# Shaping a minibinder for a PIN domain nuclease

The binder covers a largely helical surface of a PIN domain nuclease from Burkholderiales, where aromatic and aliphatic side chains lie between a cluster of aspartates and a stretch bearing two arginines. All structures and binding effects described here are computed, and none has been measured.

Target sequence: MSERPLTDGAHRPPIAILDTNALLDWRVFKDPAATPVAEALAAGTLRWLASAAMETEWHHVWPRSAFARWQPDPALTTTVFDHAERVAEPPRGPLRCKDPDDQVFIDLALHVGATWLFTKDAALLKLAGRARRLTGLRVLSLQDWVARHGASLRPLDAPPTPLSPDRPPCTTPLPA

Starting binder, 63 residues: MRDLYETLRRLYNSDDLTKGDAWFLYKRLRKYESGRLKRPSDFTPSDRARFDAIVERYERARR

The predicted pose of the binder on its target:
Amino acid sequence: MSERPLTDGAHRPPIAILDTNALLDWRVFKDPAATPVAEALAAGTLRWLASAAMETEWHHVWPRSAFARWQPDPALTTTVFDHAERVAEPPRGPLRCKDPDDQVFIDLALHVGATWLFTKDAALLKLAGRARRLTGLRVLSLQDWVARHGASLRPLDAPPTPLSPDRPPCTTPLPA
Amino acid sequence: MRDLYETLRRLYNSDDLTKGDAWFLYKRLRKYESGRLKRPSDFTPSDRARFDAIVERYERARR
């Protein structure tokens, strides 16, 4: 079943999309900048949505030995997206990412009305101004979020508008 | 660089890669696999300098 997220007032938590690099920071490198996301998911105050293409990229990255020194949980190859809501591939959206490998992340984030797209990739970060104007989507790194807001996500202070791009969020992230 | 892909794959499997170097190499492997990177001259100068530094850092006698 393909679903667009719908805001039910205060009962639907905001949505984050995680680039593969942010997911590595969280689950493999254990970067403390991932703590706001981890805590919000555990508390049920954040929804993380992912498509099959994002899971396929994880499987492509994961079996390579480059990350073995961080001693990742071997179950992560099959369980990392257990905490994500799996959704259909998004339609192509209005913003072009210069790196085609990253296109699905911005397309999904805009399509589902996400509040955050967490990424360190310059190609995605360059879209932050336009994404904010279109839907209020914040495109920034986990590290930049923590630097601005501390260890918490802001659950209700700036709810995203539904798929209408008529109200931008309060801030523009710095490039990574 | 005679075989860019083989070099990228070998470096990406190095044991003591930093997370930044691992991510850099992964993204270059993705570009190679999609046809957007085929030879060292396709690197920007900054990416080439970073790639060359990674080669120097992780390869000793097998280049």

The binder meets this surface mainly through its second helix, helped by the end of its first helix and nearby loops. Each round makes one or two substitutions in the binder and compares the variant with the best design so far.

## Round 1: Lys19Pro

Is Lys19Pro a gain or a loss for binding?

Result: A predicted gain, and the substitution is carried forward.

Near the start of the binder's second helix, Lys19 packs against the target's Phe29 and Trp70 and forms a salt bridge with its Asp31. Proline gives up the bridge but keeps both aromatic contacts. Nearby, binder Ser14 replaces Leu17 in making a backbone hydrogen bond to target Arg69. Proline often suits a helix's first turn, so it may steady the backbone while offering the rings a nonpolar surface.

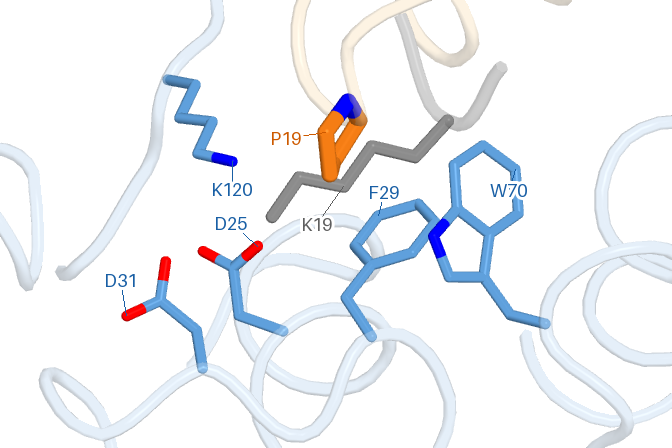
Lys19Pro with the old side chain in gray, the new one in orange, and target residues including Phe29, Asp31 and Trp70 in blue. In every panel, a dashed line is a polar contact in that particular model; only those that persist from model to model count as bonds in the text.

## Round 2: Trp23Met + Lys27His

Does Trp23Met + Lys27His leave binding better or worse?

Result: Far worse, by prediction, so neither substitution is kept.

Both positions lie in the binder's second helix. Trp23 nestles against the target's Thr20, Asn21, Leu24, Phe67 and Asp121, hydrogen bonding to the last, while Lys27 pairs with target Asp99, Asp102 and Asp121. The variant has no reliable bound arrangement. Methionine lacks the broad ring and its hydrogen-bond donor, and histidine is mostly uncharged, so either could be responsible.

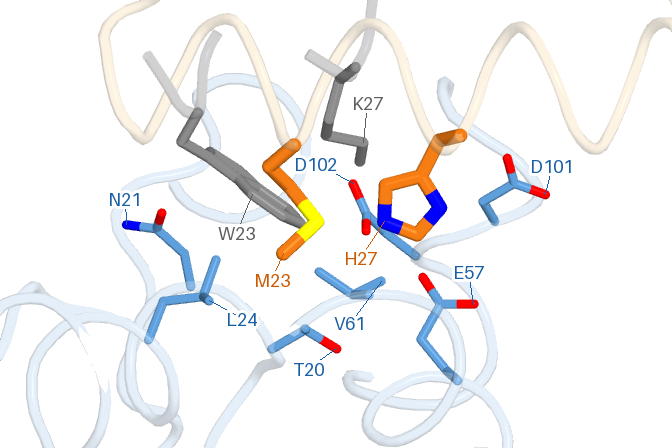
Trp23Met + Lys27His, with target residues including Thr20, Asn21, Leu24 and Asp102.

## Round 3: Pro19Glu

Would Pro19Glu hurt the binder's grip on the target?

Result: Yes, it is expected to weaken binding, and proline stays.

Glutamate still lies against the target's Phe29 and Trp70, but brings a negative charge close to its Asp25 and Asp31. Repulsion, perhaps together with the loss of proline's rigidity, is a likely explanation.

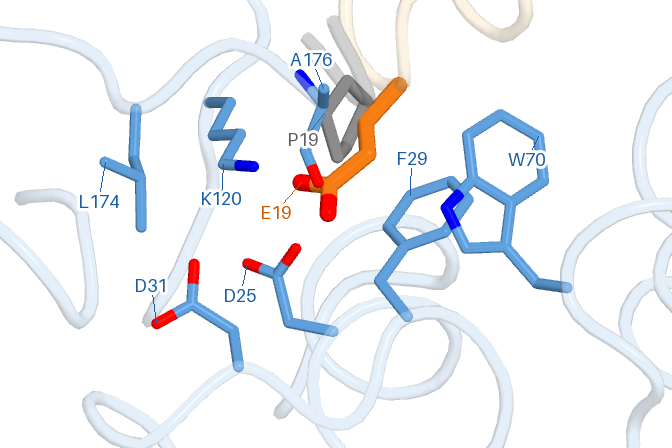
Pro19Glu, with target residues including Asp25, Phe29, Asp31 and Trp70.

## Round 4: Gly20Val

Is there any binding benefit from Gly20Val?

Result: None. It is predicted to be a large liability and is dropped.

Gly20, early in the binder's second helix, only grazes target Lys120, and valine makes no lasting contact. Elsewhere, binder Ser14 loses its hydrogen bond to target Arg69, binder Lys31 loses its salt bridge to target Asp99, and binder Tyr26 moves from target Phe67 toward Glu57 and His60. These scattered changes suggest that the branched side chain alters how the helix sits.

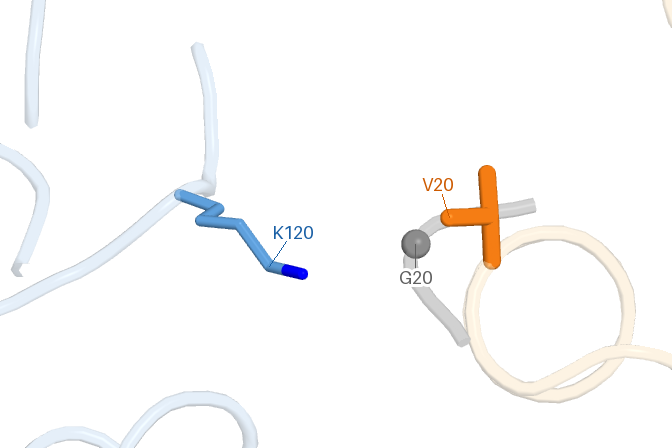
Gly20Val beside target Lys120.

## Round 5: Trp23Arg

If the best design so far acquires Trp23Arg, which way does binding move?

Result: Sharply downward in the prediction, so tryptophan stays.

With arginine, no convincing complex emerges. Arginine could in principle pair with target Asp121, but its flexible, charged side chain probably cannot replace a flat ring against the target's Leu24 and Phe67. Here a change at position 23 alone is enough to upset the model.

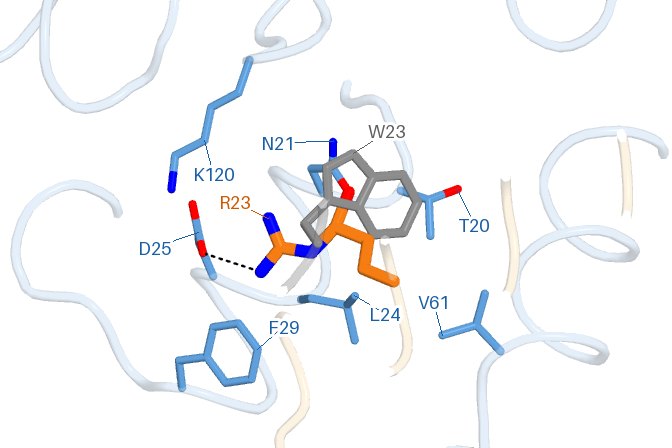
Trp23Arg, with target residues including Thr20, Asn21 and Leu24.

## Round 6: Ser14Thr

Does Ser14Thr count as a gain or a loss for binding?

Result: A large predicted loss, and it is set aside.

Ser14 sits in the loop between the binder's first two helices and makes a backbone hydrogen bond to target Arg69. Threonine loses that bond, and binder Tyr26 trades target Phe67 for His60. The added methyl group may disfavor the loop's shape, although the contacts hardly explain so large an effect.

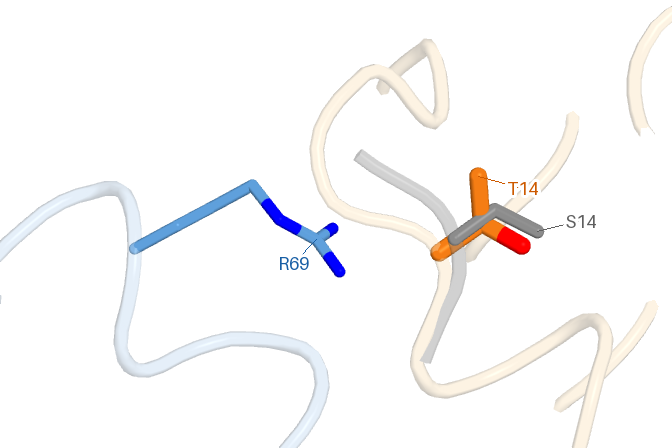
Ser14Thr near target Arg69, with the old binder laid onto the new pose.

## Round 7: Pro19Val

Is binding better or worse with Pro19Val?

Result: Much worse, as modelled, and proline again stays.

Valine might seem a natural partner for the target's Phe29 and Trp70, yet the variant cannot be placed on the target with confidence. Since proline also outperforms lysine and glutamate here, its advantage probably involves ring shape and backbone restraint rather than nonpolar character alone.

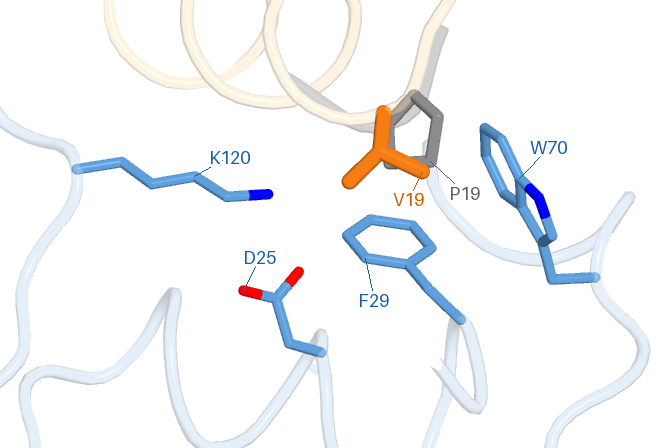
Pro19Val laid onto the earlier design's pose, with target Asp25, Phe29, Trp70 and Lys120.

## Round 8: Arg30Lys

Would Arg30Lys loosen the binder's hold?

Result: No, binding is expected to hold about steady, and the design keeps arginine.

From the binder's second helix, Arg30 forms salt bridges with the target's Glu57 and Asp101. Lysine retains only the one to Asp101. This suggests that the Glu57 bridge adds little, and that either positive side chain serves here.

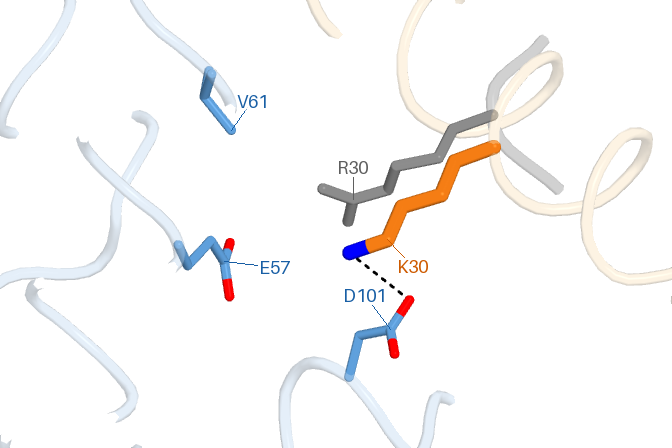
Arg30Lys, with target Glu57, Val61 and Asp101.

## Round 9: Tyr12Ile

Does Tyr12Ile bring any binding benefit?

Result: Yes, a predicted benefit, and it joins Pro19 in the best design so far.

Tyr12, near the end of the binder's first helix, rests on target Ala66 and makes a backbone hydrogen bond to target Arg69. Isoleucine keeps the Ala66 contact, but the hydrogen bond is absent in this model. A compact nonpolar side chain may fit better against alanine, though the contacts themselves do not account for the gain.

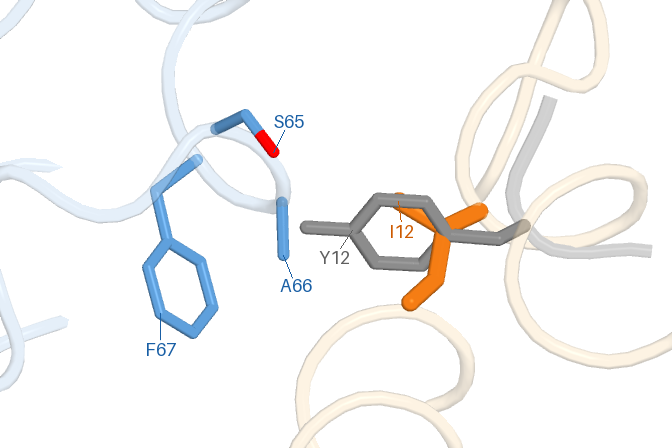
Tyr12Ile, with target Ser65, Ala66 and Phe67.

## Round 10: Trp23Thr + Glu33Asp

Suppose the binder takes on Trp23Thr + Glu33Asp: where does binding go?

Result: Steeply down, according to the prediction, and both are discarded.

Before the change, binder Trp23 covers the patch around target Leu24, and binder Glu33, further along the same helix, pairs with target Arg64. Afterward there is no dependable binding pose. Threonine is far too small to cover the same surface, which makes it a plausible cause, but this pair cannot separate the two effects.

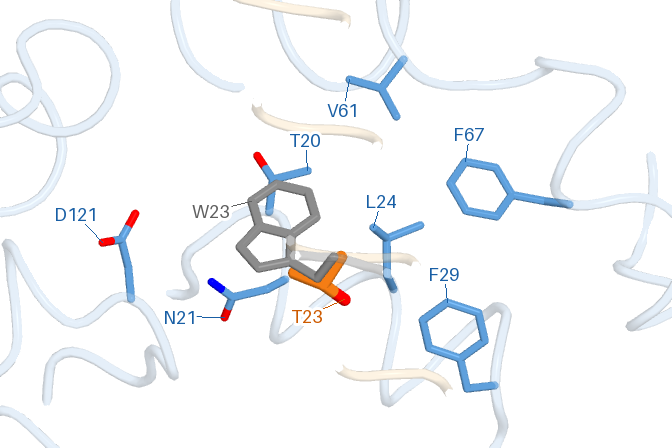
Trp23Thr, with target residues including Thr20, Asn21, Leu24, Phe67 and Asp121.

## Round 11: Trp23Arg

With Ile12 now in the binder, is Trp23Arg a gain or a loss?

Result: A heavy predicted loss once more, so it is not adopted.

The variant again finds no well-defined position on the target. The improvement in the first helix apparently cannot make up for losing tryptophan's packing and its hydrogen bond to target Asp121.

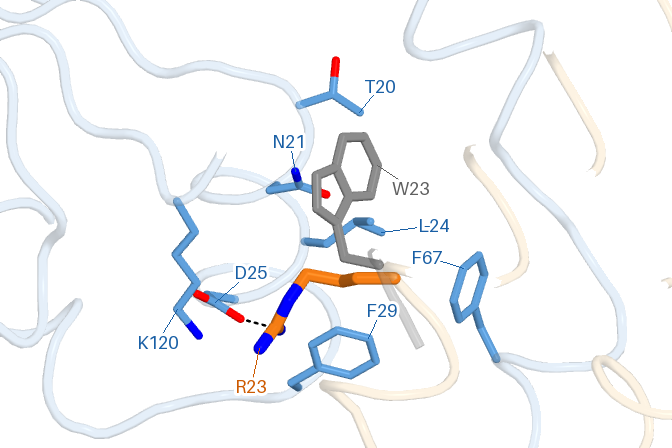
Trp23Arg, with target residues including Thr20, Asn21, Leu24 and Phe67.

## Round 12: Asp15Gly

Does Asp15Gly make for better or worse binding?

Result: Worse, in the computed comparison, and aspartate remains.

Both residues, in the loop after the binder's first helix, merely brush target Arg69. Binder Ala22 gains contact with target Phe67, while binder Tyr26 loses target Ala66. These shifts offer no clear explanation. Glycine may loosen the loop or remove a weak attraction to the arginine.

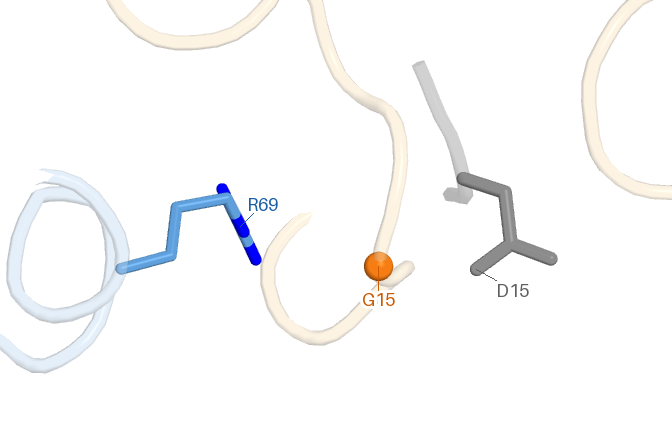
Asp15Gly near target Arg69.

## Round 13: Glu33Asp

Would Glu33Asp on its own hurt the binder's grip?

Result: Yes, weaker binding is predicted, so glutamate is retained.

Binder Glu33 forms a salt bridge with target Arg64. Aspartate has the same charge but is one carbon shorter, and apparently cannot reach. The bridge from binder Lys31 to target Asp99 also disappears. The penalty is smaller than in round 10, suggesting that Trp23Thr adds substantial harm there.

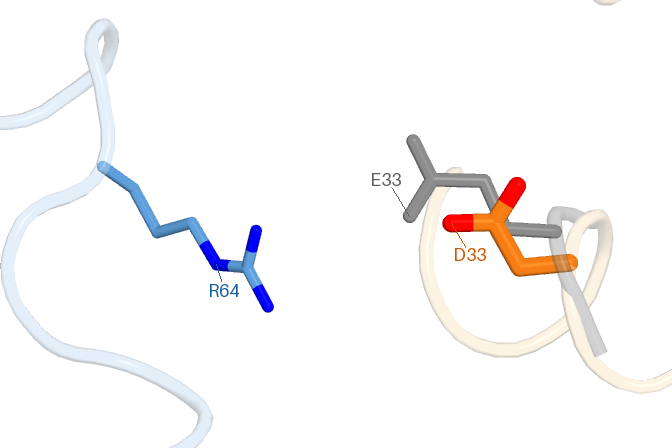
Glu33Asp near target Arg64.

## Round 14: Tyr26Asp + Ser34Lys

Is any binding benefit to be had from Tyr26Asp + Ser34Lys?

Result: Yes, binding is predicted to improve, and both are carried forward.

In the binder's second helix, Tyr26 lies against the target's Val61, Arg64, Ala66 and Phe67. Aspartate keeps the last three contacts and adds a salt bridge to Arg64. Ser34 has no regular partner, whereas lysine reaches target Asp101. Meanwhile, binder Arg30 leaves target Glu57 and Asp101 and settles against Val61. Each new charge meets an opposite one, which plausibly explains the gain, but neither substitution can be credited alone.

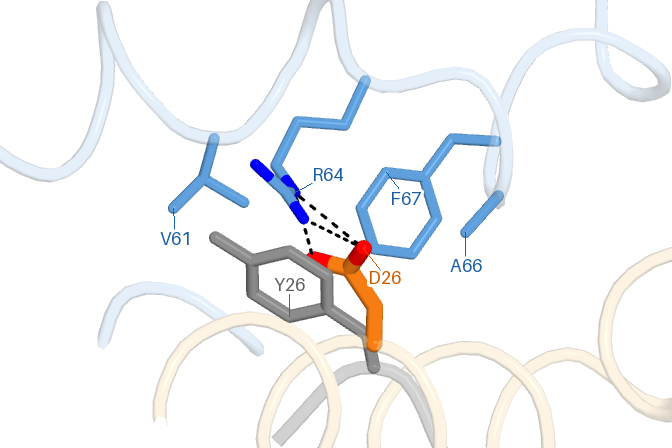
Tyr26Asp, with target Val61, Arg64, Ala66 and Phe67.

## Round 15: Met1Pro

If the binder acquires Met1Pro, in which direction does binding move?

Result: Probably nowhere; predicted binding stays about flat, and methionine remains.

Neither residue at the binder's amino terminus touches the target consistently, so there is presumably little to win or lose.

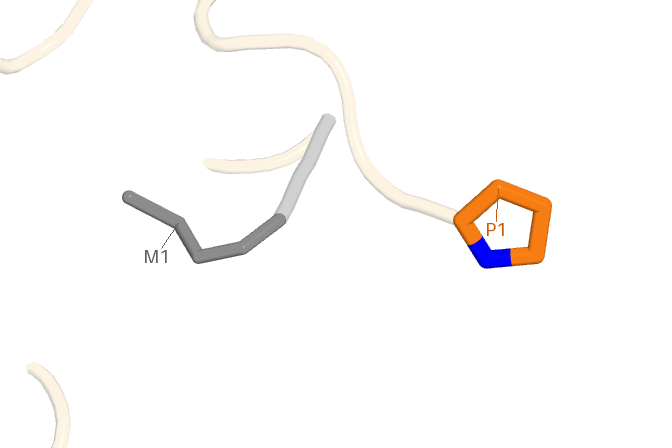
Met1Pro, with the old binder laid onto the new pose and no target residue close enough to draw.

## Round 16: Arg30His + Lys31Phe

Is Arg30His + Lys31Phe a gain or a loss for binding?

Result: A predicted loss, and the pair is left out.

Binder Arg30 packs against target Val61 and Arg64, despite sharing the latter's charge. Histidine instead hydrogen bonds to target Asp101. Binder Lys31 forms salt bridges with target Asp99 and Asp101, whereas phenylalanine only leans on Asp99. Removing two positive charges near these aspartates is a likely cost, though the share of each substitution is unknown.

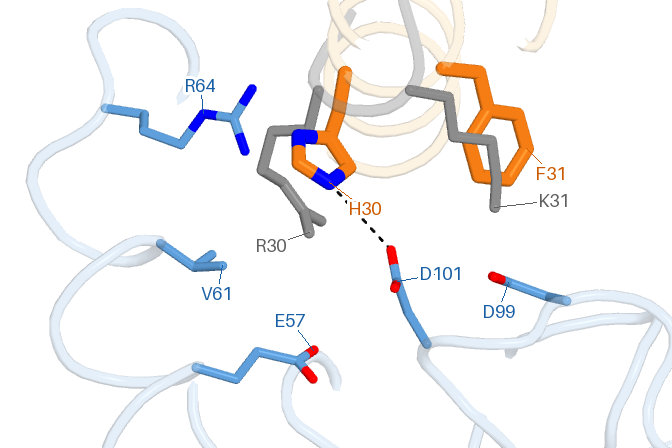
Arg30His + Lys31Phe, with target Glu57, Val61, Arg64, Asp99 and Asp101.

## Round 17: Arg57Ala

Does Arg57Ala leave binding better or worse than in the best design so far?

Result: Neither; computed binding is about equal, and the substitution is not kept.

Position 57 lies in the binder's third helix, where neither arginine nor alanine has a steady target partner. That fits the lack of effect.

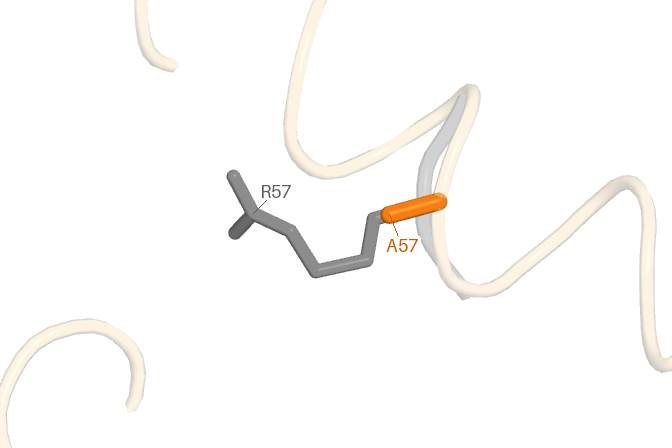
Arg57Ala, with no target residue close enough to draw.

## What the target wants

The best design overall comes from round 14 and carries Tyr12Ile + Lys19Pro + Tyr26Asp + Ser34Lys. It is predicted to bind far better than the starting binder, with a confidently modelled interface.

Final binder: MRDLYETLRRLINSDDLTPGDAWFLDKRLRKYEKGRLKRPSDFTPSDRARFDAIVERYERARR

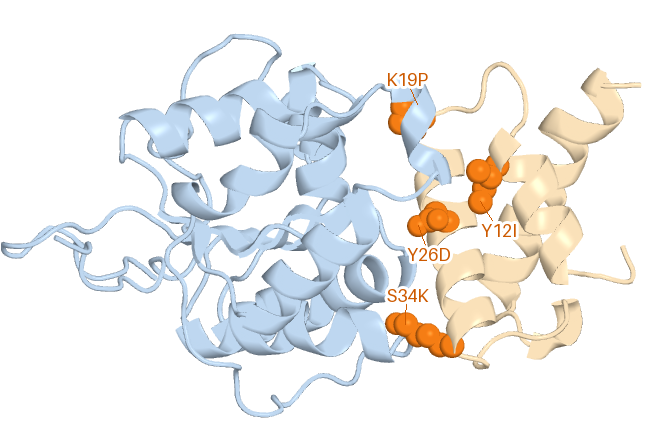
The final complex, with the target in pale blue, the binder in pale orange, and side chains that differ from the start as orange spheres.

The predictions favor tryptophan at binder position 23, against the target's Thr20, Asn21, Leu24 and Asp121, and proline at 19, against its Phe29 and Trp70. They also favor isoleucine at 12 on target Ala66, and serine at 14, whose backbone bonds to target Arg69.

Around this core, the preferred designs match charges. Binder Lys27, Lys31, Lys34 and Arg36 face the target's cluster of Asp99, Asp101, Asp102 and Asp121, while binder Asp26 and the longer Glu33 engage target Arg64.

The predictions argue against replacing Trp23, putting glutamate or valine at 19, adding branched side chains at 14 or 20, placing glycine at 15, shortening Glu33, or stripping positive charge from the face that meets the aspartates.